Interviewer: The target is the endoribonuclease YbeY from a candidate division KSB1 bacterium: MAGLLEKIWQAHGANAAEVEVQFVAEAMICSLHEQFLQDPSPTDIITFDLGVTPDHRRLALLCICPAVAARHARRFHTTLRREIHRLIVHGILHLLGYDDHDPGRRRRMRYRERAILKQLAV

The starting binder is a nanobody, numbered sequentially along its chain: QVQLVESGGGLVQAGGSLRLSCAASGFTILGRGLAWYRQAPGKEREWVAAIITFLEFTKYADSVKGRFTISRDNAKNTVYLQMNSLKPEDTAVYYCYVRLGDDYWGQGTQVTVSA

Predicted complex (target, then binder):
């Protein structure tokens, strides 16, 4: 995990966040989803923004559900490893201010996401 | 209506202990990430510790690891910072923080550690 995050920051051009990744079971992520967003449905990732560290980087925890990610990997005809990498990059882009509220913002976010993943050779 | 209120600060000799409280109102802390920050005179505000109240997740700045413990009481809607083995360098105003779309800070509580 630390090696992957280092490569993501190299592709981005600066280490802009201190990110922790935690893998959780589907029951746990559904409980978090309900508590955080009042929606108990399964989701593949939830991001907790914890503010700015003394070195001016964003501190965040990414909670990822491998069971949900595995189902998505099968649907998208990719591997679980590639899907988890995509989810981590996606979560980091949200921390950096990207969003997917509308089609235009979603397209910009997807473009950046693909660019980073390409540089990771995945 | 979101409000964070810190308490428990004071004057203590080096090596002593204090327990800070952050009482939240206007939202429930359950399932949220909360953090303690501190600001010494003439310095930038710095992160100290963080907790996600539903997970068993805690994280600490290197300068306080092994000495400080963040915890919570969800029934009291309160987050705590137990500060042990205090040093003069720990002297600061301590702030509670949460992000609920916007950033919310408490008013701060003064901790003064004398040599």
């Amino acid at each position: 995990m630390a090696g992957l995050l280092e490569k993501i920051w190299q592709a981005h051009g600066a280490n802009a966040a201190e990110v922790e990744v935690q893998f959780v079971a589907e029951a746990m992520i559904c409980s978090l989803h309900e508590q955080f967003l009042q929606d108990p449905s399964p989701t593949d990732i939830i991001t907790f923004d914890l503010g700015v560290t003394p070195d001016h980087r964003r501190l965040a925890l990414l909670c990822i559900c491998p069971a949900v990610a595995a189902r998505h990997a099968r649907r998208f005809h990719t591997t679980l490893r590639r899907e988890i990498h995509r989810l981590i990059v996606h979560g980091i882009l949200h921390l950096l201010g990207y969003d997917d509220h509308d089609p235009g913002r979603r397209r910009r976010m997807r473009y950046r996401e693909r660019a980073i993943l390409k540089q990771l050779a995945v | 209506q979101v409000q964070l209120v810190e308490s428990g600060g004071g004057l203590v000799q080096a090596g002593g202990s204090l327990r800070l409280s952050c009482a939240a109102s206007g939202f429930t802390i359950l399932g949220r990430g909360l953090a303690w920050y501190r600001q010494a005179p003439g310095k930038e505000r710095e992160w100290v510790a963080a907790i996600i109240t539903f997970l068993e997740f805690t994280k600490y700045a290197d300068s306080v690891k092994g000495r400080f413990t963040i915890s919570r009481d969800n029934a009291k809607n309160t987050v705590y910072l137990q500060m042990n083995s205090l040093k003069p360098e720990d002297t600061a105003v301590y702030y509670c923080y949460v992000r609920l779309g916007d950033d919310y800070w408490g008013q701060g509580t003064q901790v003064t550690v004398s040599a």

Where do they meet?

Designer: The site spans the target's helical M28, S31, L32, Q35 and F36 and strands carrying hydrophobic F48, L50 and L61 and acidic E18, E20 and D49. All structures and outcomes here are computed, so experimental measurements might differ.

Interviewer: So if I give the binder G to W at position 33, I to F at 52 and R to K at 99, does predicted binding go down?

Designer: Yes, predicted binding drops. Binder G33 and I52 both lie by target F48, so larger rings may crowd it, but no reliable pose emerges to confirm that.

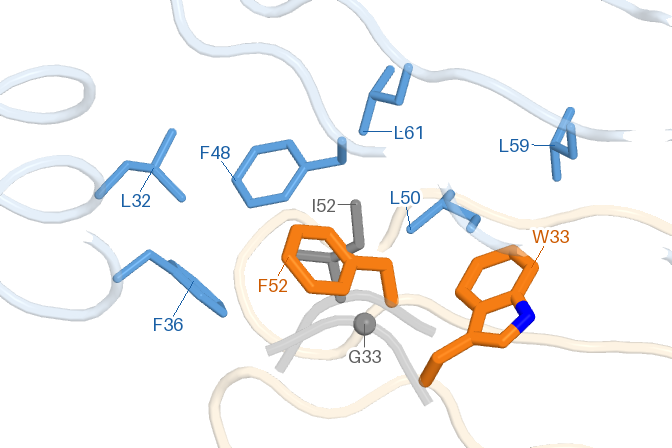
I to F at position 52 and G to W at 33 (old gray, new orange), with target F48, L50 and L61 (blue). Throughout, dashed lines are the polar contacts of just the one model drawn; the description keeps to bonds found in a majority of the models.

Interviewer: Would one expect I to T at position 52, F to S at 54 and L to S at 55 to lower predicted binding?

Designer: Yes, predicted binding is far weaker. These CDR2 residues originally cover target F48, L61, M28 and L32. The variant's placement is uncertain, but small polar groups probably suit that oily surface poorly.

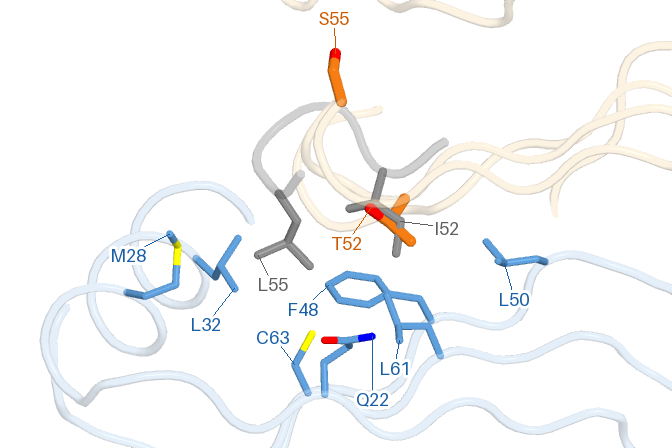
I to T at position 52 and L to S at 55, with target M28, L32 and F48.

Interviewer: I only have budget for improvements. Does G to L at position 31, with R to V at 32 and R to K at 99, qualify?

Designer: It doesn't; predicted binding falls. Binder G31 and R32 only graze the target helix, while R99 pairs with target D49. Without a dependable new pose, the cause stays open.

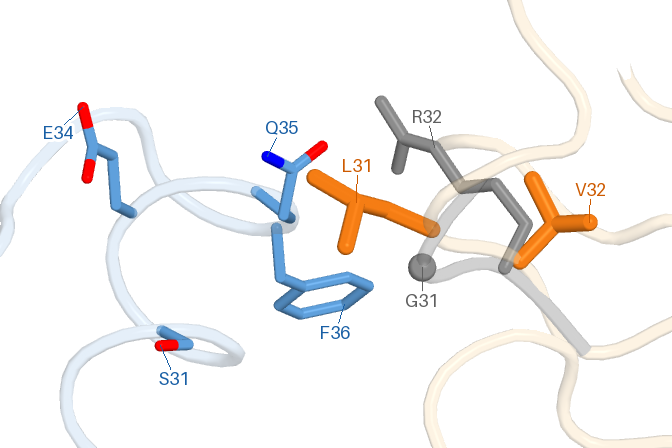
G to L at position 31 and R to V at 32, overlaid on the earlier pose by target Q35 and F36.

Interviewer: Could you help me understand how F to M at position 54 affects recognition?

Designer: Predicted recognition improves, making this the best design so far. Methionine keeps the contacts with target M28, S31 and L32 and adds Q35. A flexible chain may follow the helix better than a rigid ring.

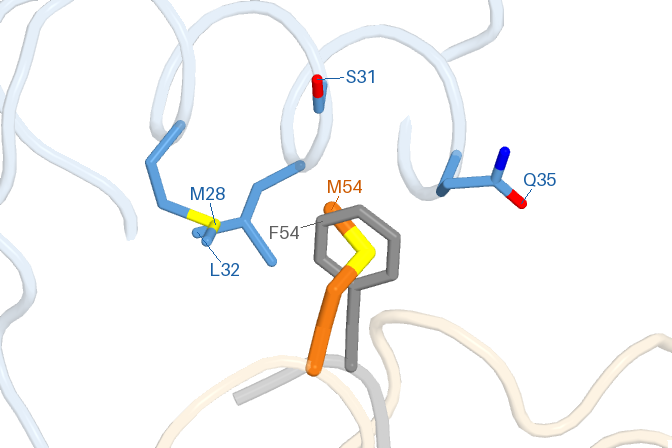
F to M at position 54, with target M28, S31, L32 and Q35.

Interviewer: Building on that, would L to S at position 55, F to G at 57 and R to Y at 99 hurt the grip?

Designer: Yes, the modelled grip weakens greatly, leaving no clear pose. Removing the side chains that rest on target M28 and L61 is a plausible cause.

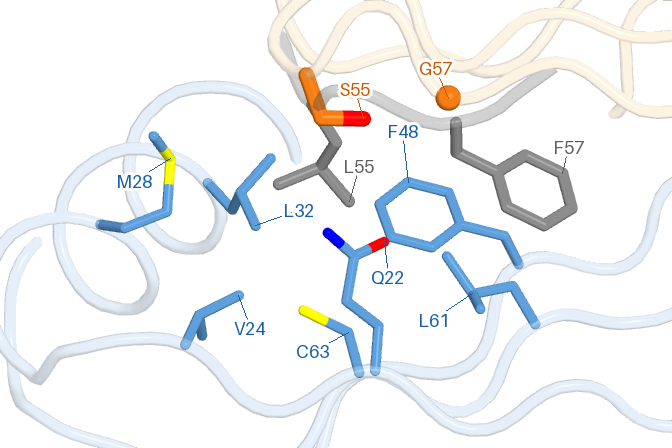
L to S at position 55 and F to G at 57, overlaid on the earlier pose by target M28 and L61.

Interviewer: State whether F to L at position 57 alone is favourable or unfavourable.

Designer: Unfavourable, by prediction. Leucine still touches target L61 but loses E20, suggesting that the ring's reach matters as well as its hydrophobicity.

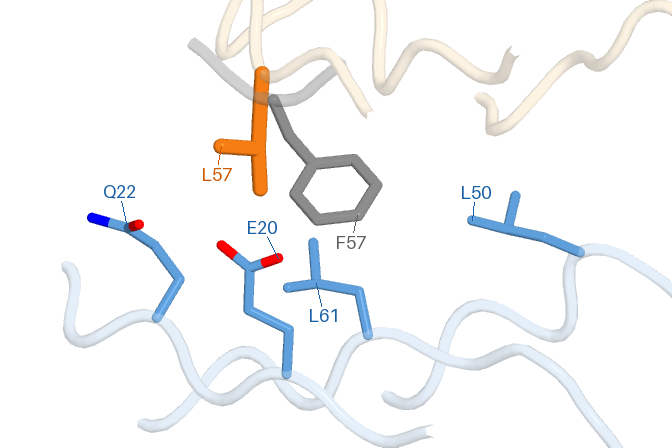
F to L at position 57, with target E20 and L61.

Interviewer: If I combine that substitution with Y to M at position 97 and R to A at 99, does modelled binding go down?

Designer: Yes, predicted binding drops far below the best design so far. The pose is unresolved, but losing binder Y97's ring against target L50 and G51, and R99's salt bridge, may add to leucine's cost.

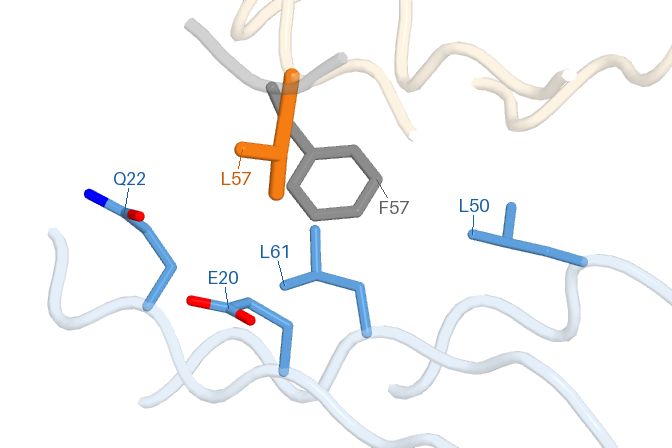
F to L at position 57, with target E20, L50 and L61.

Interviewer: Is a variant with F to Y at position 57 expected to bind less well than the best design so far?

Designer: No, comparable binding is predicted, so F57 stays. Tyrosine keeps the packing and adds a hydrogen bond to target E20, perhaps only repaying the cost of displacing water.

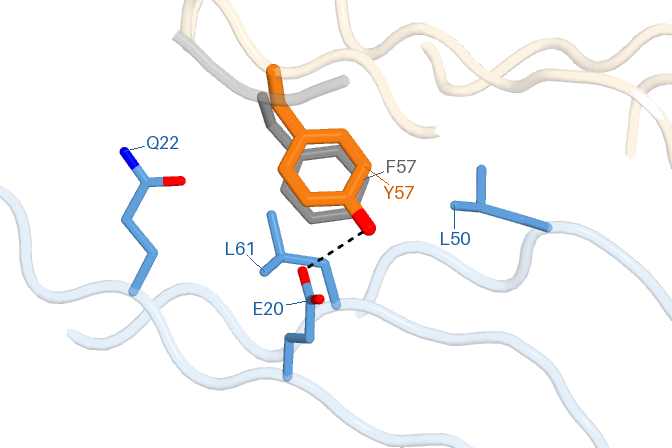
F to Y at position 57, with target E20 and L61.

Interviewer: Does that substitution qualify for my budget alongside E to D at position 56 and R to Y at 99?

Designer: It doesn't; predicted binding is flat. Binder position 56 loses its faint touch on target Q22, and Y57 again bonds to target E20. Y99 rests on target D49 without a salt bridge, so that charge pair may be dispensable.

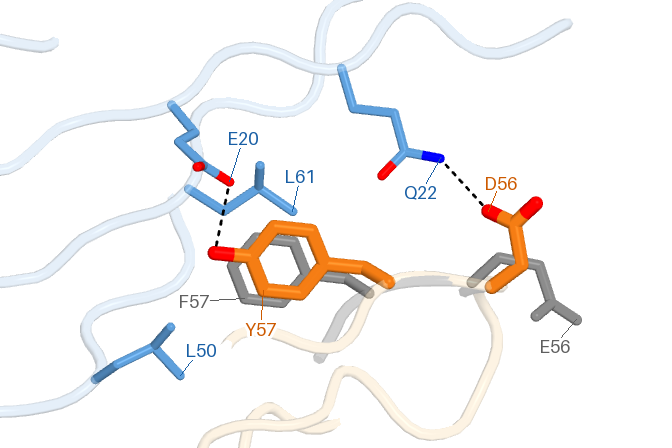
F to Y at position 57 and E to D at 56, with target E20, Q22 and L61.

Interviewer: I wonder how recognition responds to I to V at position 29, G to T at 31 and G to Q at 33.

Designer: Modelled recognition improves, and all three carry forward. Where the glycines hardly reached the target, T31 now lies against its Q35, and Q33 meets its L50 and hydrogen-bonds to its D49 backbone. Position 29 makes no lasting contact either way.

Elsewhere, binder W47 takes over Y37's bond to the target L50 backbone, L55 gains target C63, and binder L30 and R32 lose their packing on the helix. Filling the space beside the glycines probably helps, though no substitution is isolated.

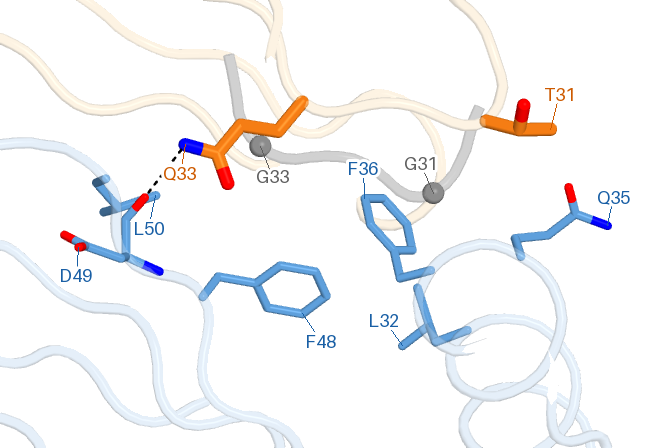
G to Q at position 33 and G to T at 31, with target Q35, D49 and L50.

Interviewer: Would T to E at position 31, L to I at 55 and K to R at 59 hurt the grip?

Designer: Yes, a large loss is predicted. E31 still meets target Q35, and R59 keeps the bridges to target E18 and E20, but I55 loses target Q22 and C63. Isoleucine's earlier branching may fit poorly, although with packing gained elsewhere, the contacts hardly explain so large a drop.

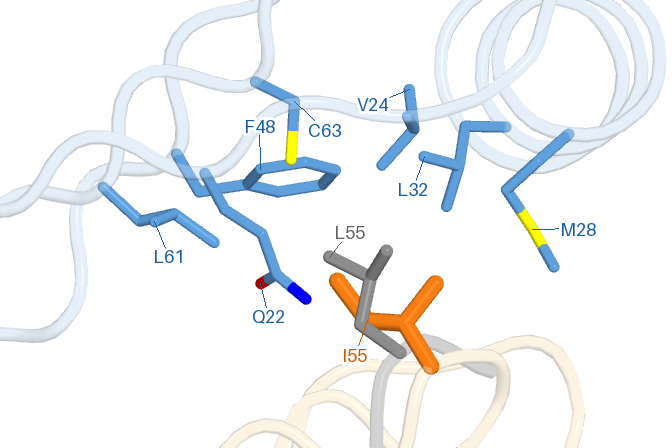
L to I at position 55, with target Q22, M28, L32 and C63.

Interviewer: Is R to Y at position 32, with L to M at 55 and K to L at 59, favourable or unfavourable?

Designer: Strongly unfavourable in the prediction, with no trustworthy pose. Leucine cannot replace binder K59's salt bridges, and L55's fit and R32's bond to the target Q35 backbone may also suffer.

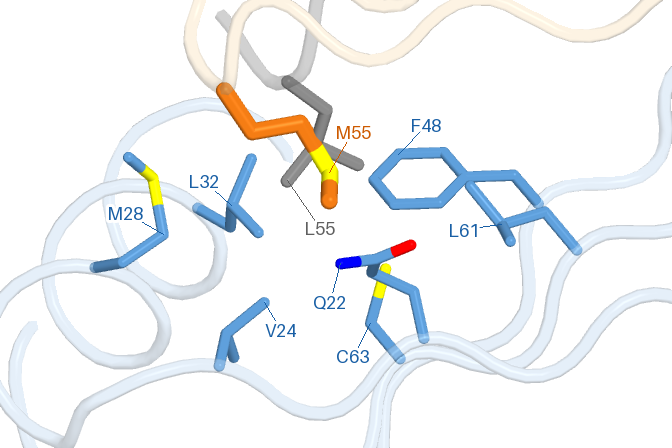
L to M at position 55, with target M28, L32 and C63.

Interviewer: So if I introduce T to P at position 53, F to Y at 57 and G to L at 101, does computed binding go down?

Designer: No, predicted binding goes up, giving a new best design so far. Y57 hydrogen-bonds to target E20, while binder K59 loses packing on E18 and E20 but keeps its salt bridges. Tyrosine alone looks neutral in an earlier step, and neither P53 nor L101 steadily touches the target, so contacts don't explain this gain. Proline might stiffen CDR2.

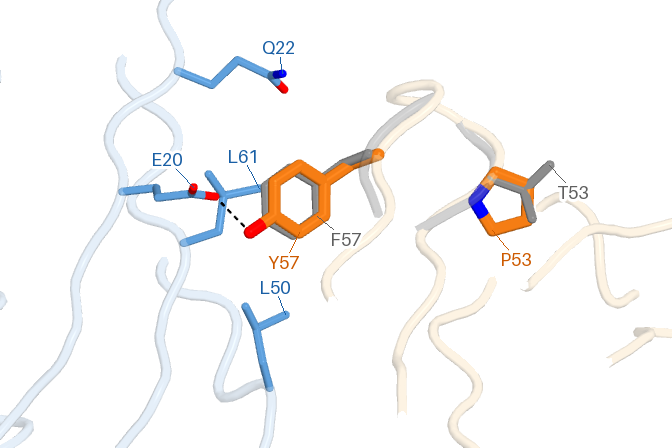
F to Y at position 57 and T to P at 53, with target E20, L50 and L61.

Interviewer: Would one expect T to L at position 31, I to K at 52 and L to S at 55 to lower predicted binding?

Designer: Yes, predicted binding is much weaker. Binder I52 and L55 both cover target F48, where a charge and a small hydroxyl seem ill suited, though the new arrangement is uncertain.

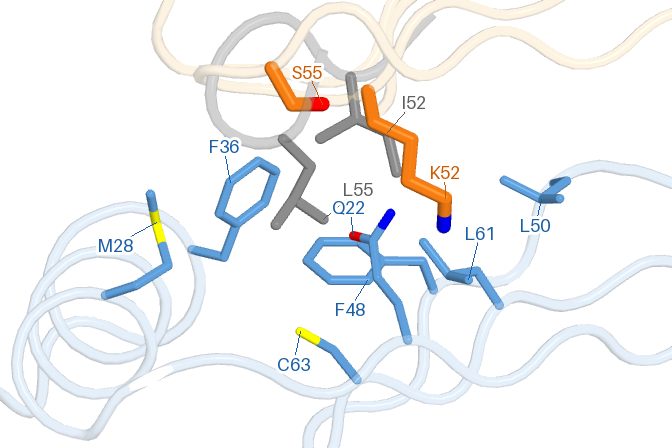
L to S at position 55 and I to K at 52, overlaid on the earlier pose by target M28 and F48.

Interviewer: Does Q to H at position 33, with I to L at 52 and L to A at 55, earn a place in my budget?

Designer: It doesn't; predicted binding falls steeply, with no settled pose. Alanine probably cannot fill leucine's space among target M28, L32, F48 and C63, and binder Q33's hydrogen bond may go too.

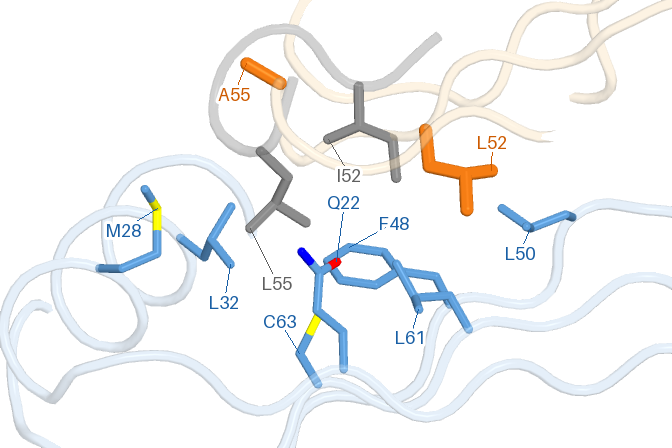
L to A at position 55 and I to L at 52, with target M28, L32, F48 and C63.

Interviewer: Help me understand the effect on recognition of L to P at position 55, Y to K at 57 and K to D at 59.

Designer: Computed recognition suffers badly. The variant cannot be placed reliably, but aspartate would likely repel target E18 and E20, and proline could distort the loop.

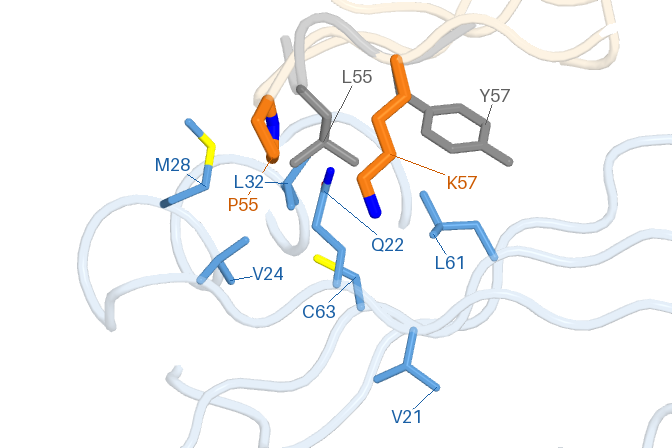
L to P at position 55 and Y to K at 57, overlaid on the earlier pose by target M28 and L61.

Interviewer: Would Y to R at position 57 alone hurt the grip?

Designer: Yes, it is expected to weaken greatly. Arginine could in principle pair with target E20, yet no convincing pose appears. Tyrosine's ring against target L50 and L61 seems to matter more than a complementary charge.

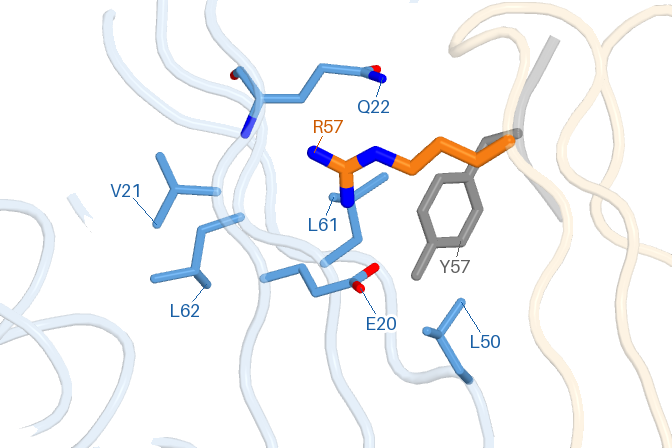
Y to R at position 57, overlaid on the earlier pose by target E20, L50 and L61.

Interviewer: State whether V to I at position 29, with R to G at 32 and Q to E at 33, is favourable.

Designer: It is predicted to be unfavourable. Positions 32 and 33 lose their hydrogen bonds to the backbone of target Q35 and D49, although binder R99 gains one to D49. Position 29 stays out of contact. Glutamate lacks glutamine's donor group and may be repelled by D49.

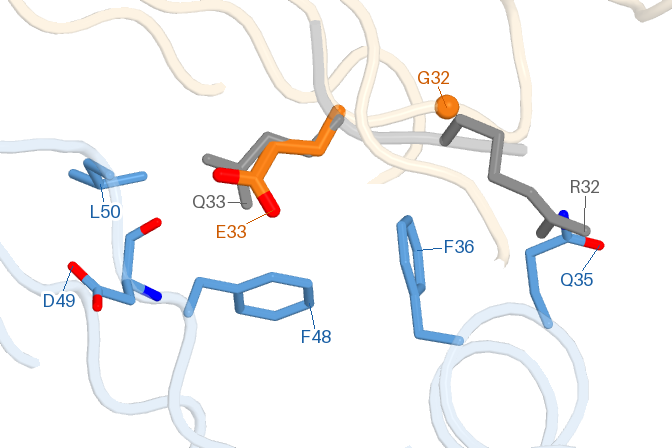
Q to E at position 33 and R to G at 32, with target Q35, F36 and D49.

Interviewer: If I introduce A to S at position 50, I to F at 52 and Y to W at 57, does modelled binding go down?

Designer: Yes, predicted binding drops sharply. The original residues sit around target F48, L50 and L61, where larger rings may not fit together, though there is no firm pose to check.

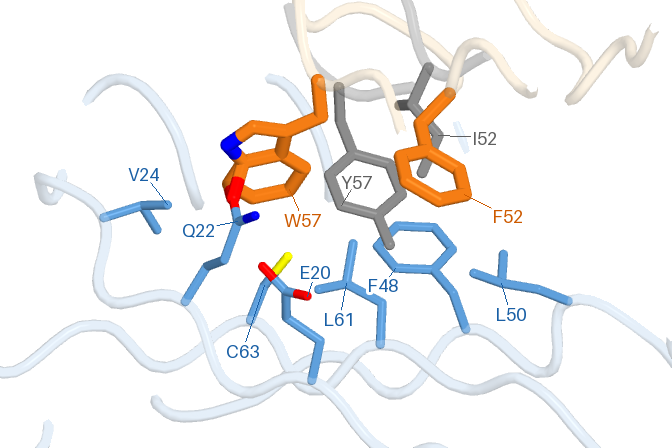
Y to W at position 57 and I to F at 52, with target F48, L50 and L61.

Interviewer: Which design is best overall?

Designer: The one carrying V29, T31, Q33, P53, M54, Y57 and L101: QVQLVESGGGLVQAGGSLRLSCAASGFTVLTRQLAWYRQAPGKEREWVAAIIPMLEYTKYADSVKGRFTISRDNAKNTVYLQMNSLKPEDTAVYYCYVRLLDDYWGQGTQVTVSA

It is predicted to bind far better than the start, with moderate confidence in its interface.

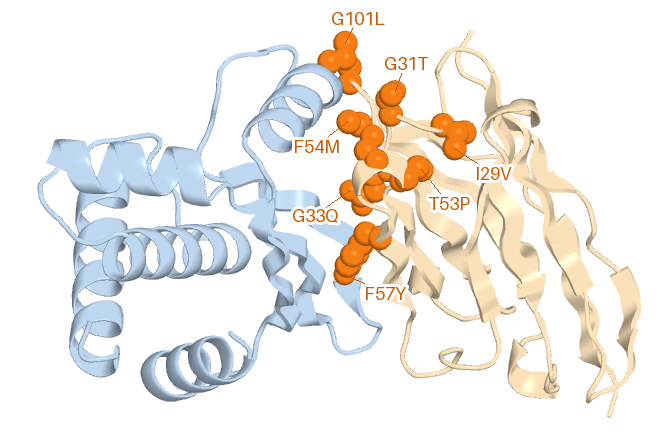
The final complex, target pale blue and binder pale orange, with side chains changed from the start as orange spheres.

Interviewer: What does this target want from a binder?

Designer: The predictions favour a closely fitted hydrophobic CDR2: I52 on target F48, flexible M54 along the helix, L55 between helix and strands, and phenylalanine or tyrosine at 57 over target L50 and L61.

Around that core, they favour positive K59 beside target E18 and E20, T31 against target Q35, and hydrogen bonds from R32, Q33 and framework W47 to the target's backbone.

They disfavour leucine or arginine at binder position 57. On the less direct evidence of combined substitutions, they also argue against replacing I52 or L55, even with similar residues, and against acidic side chains at 33 or 59.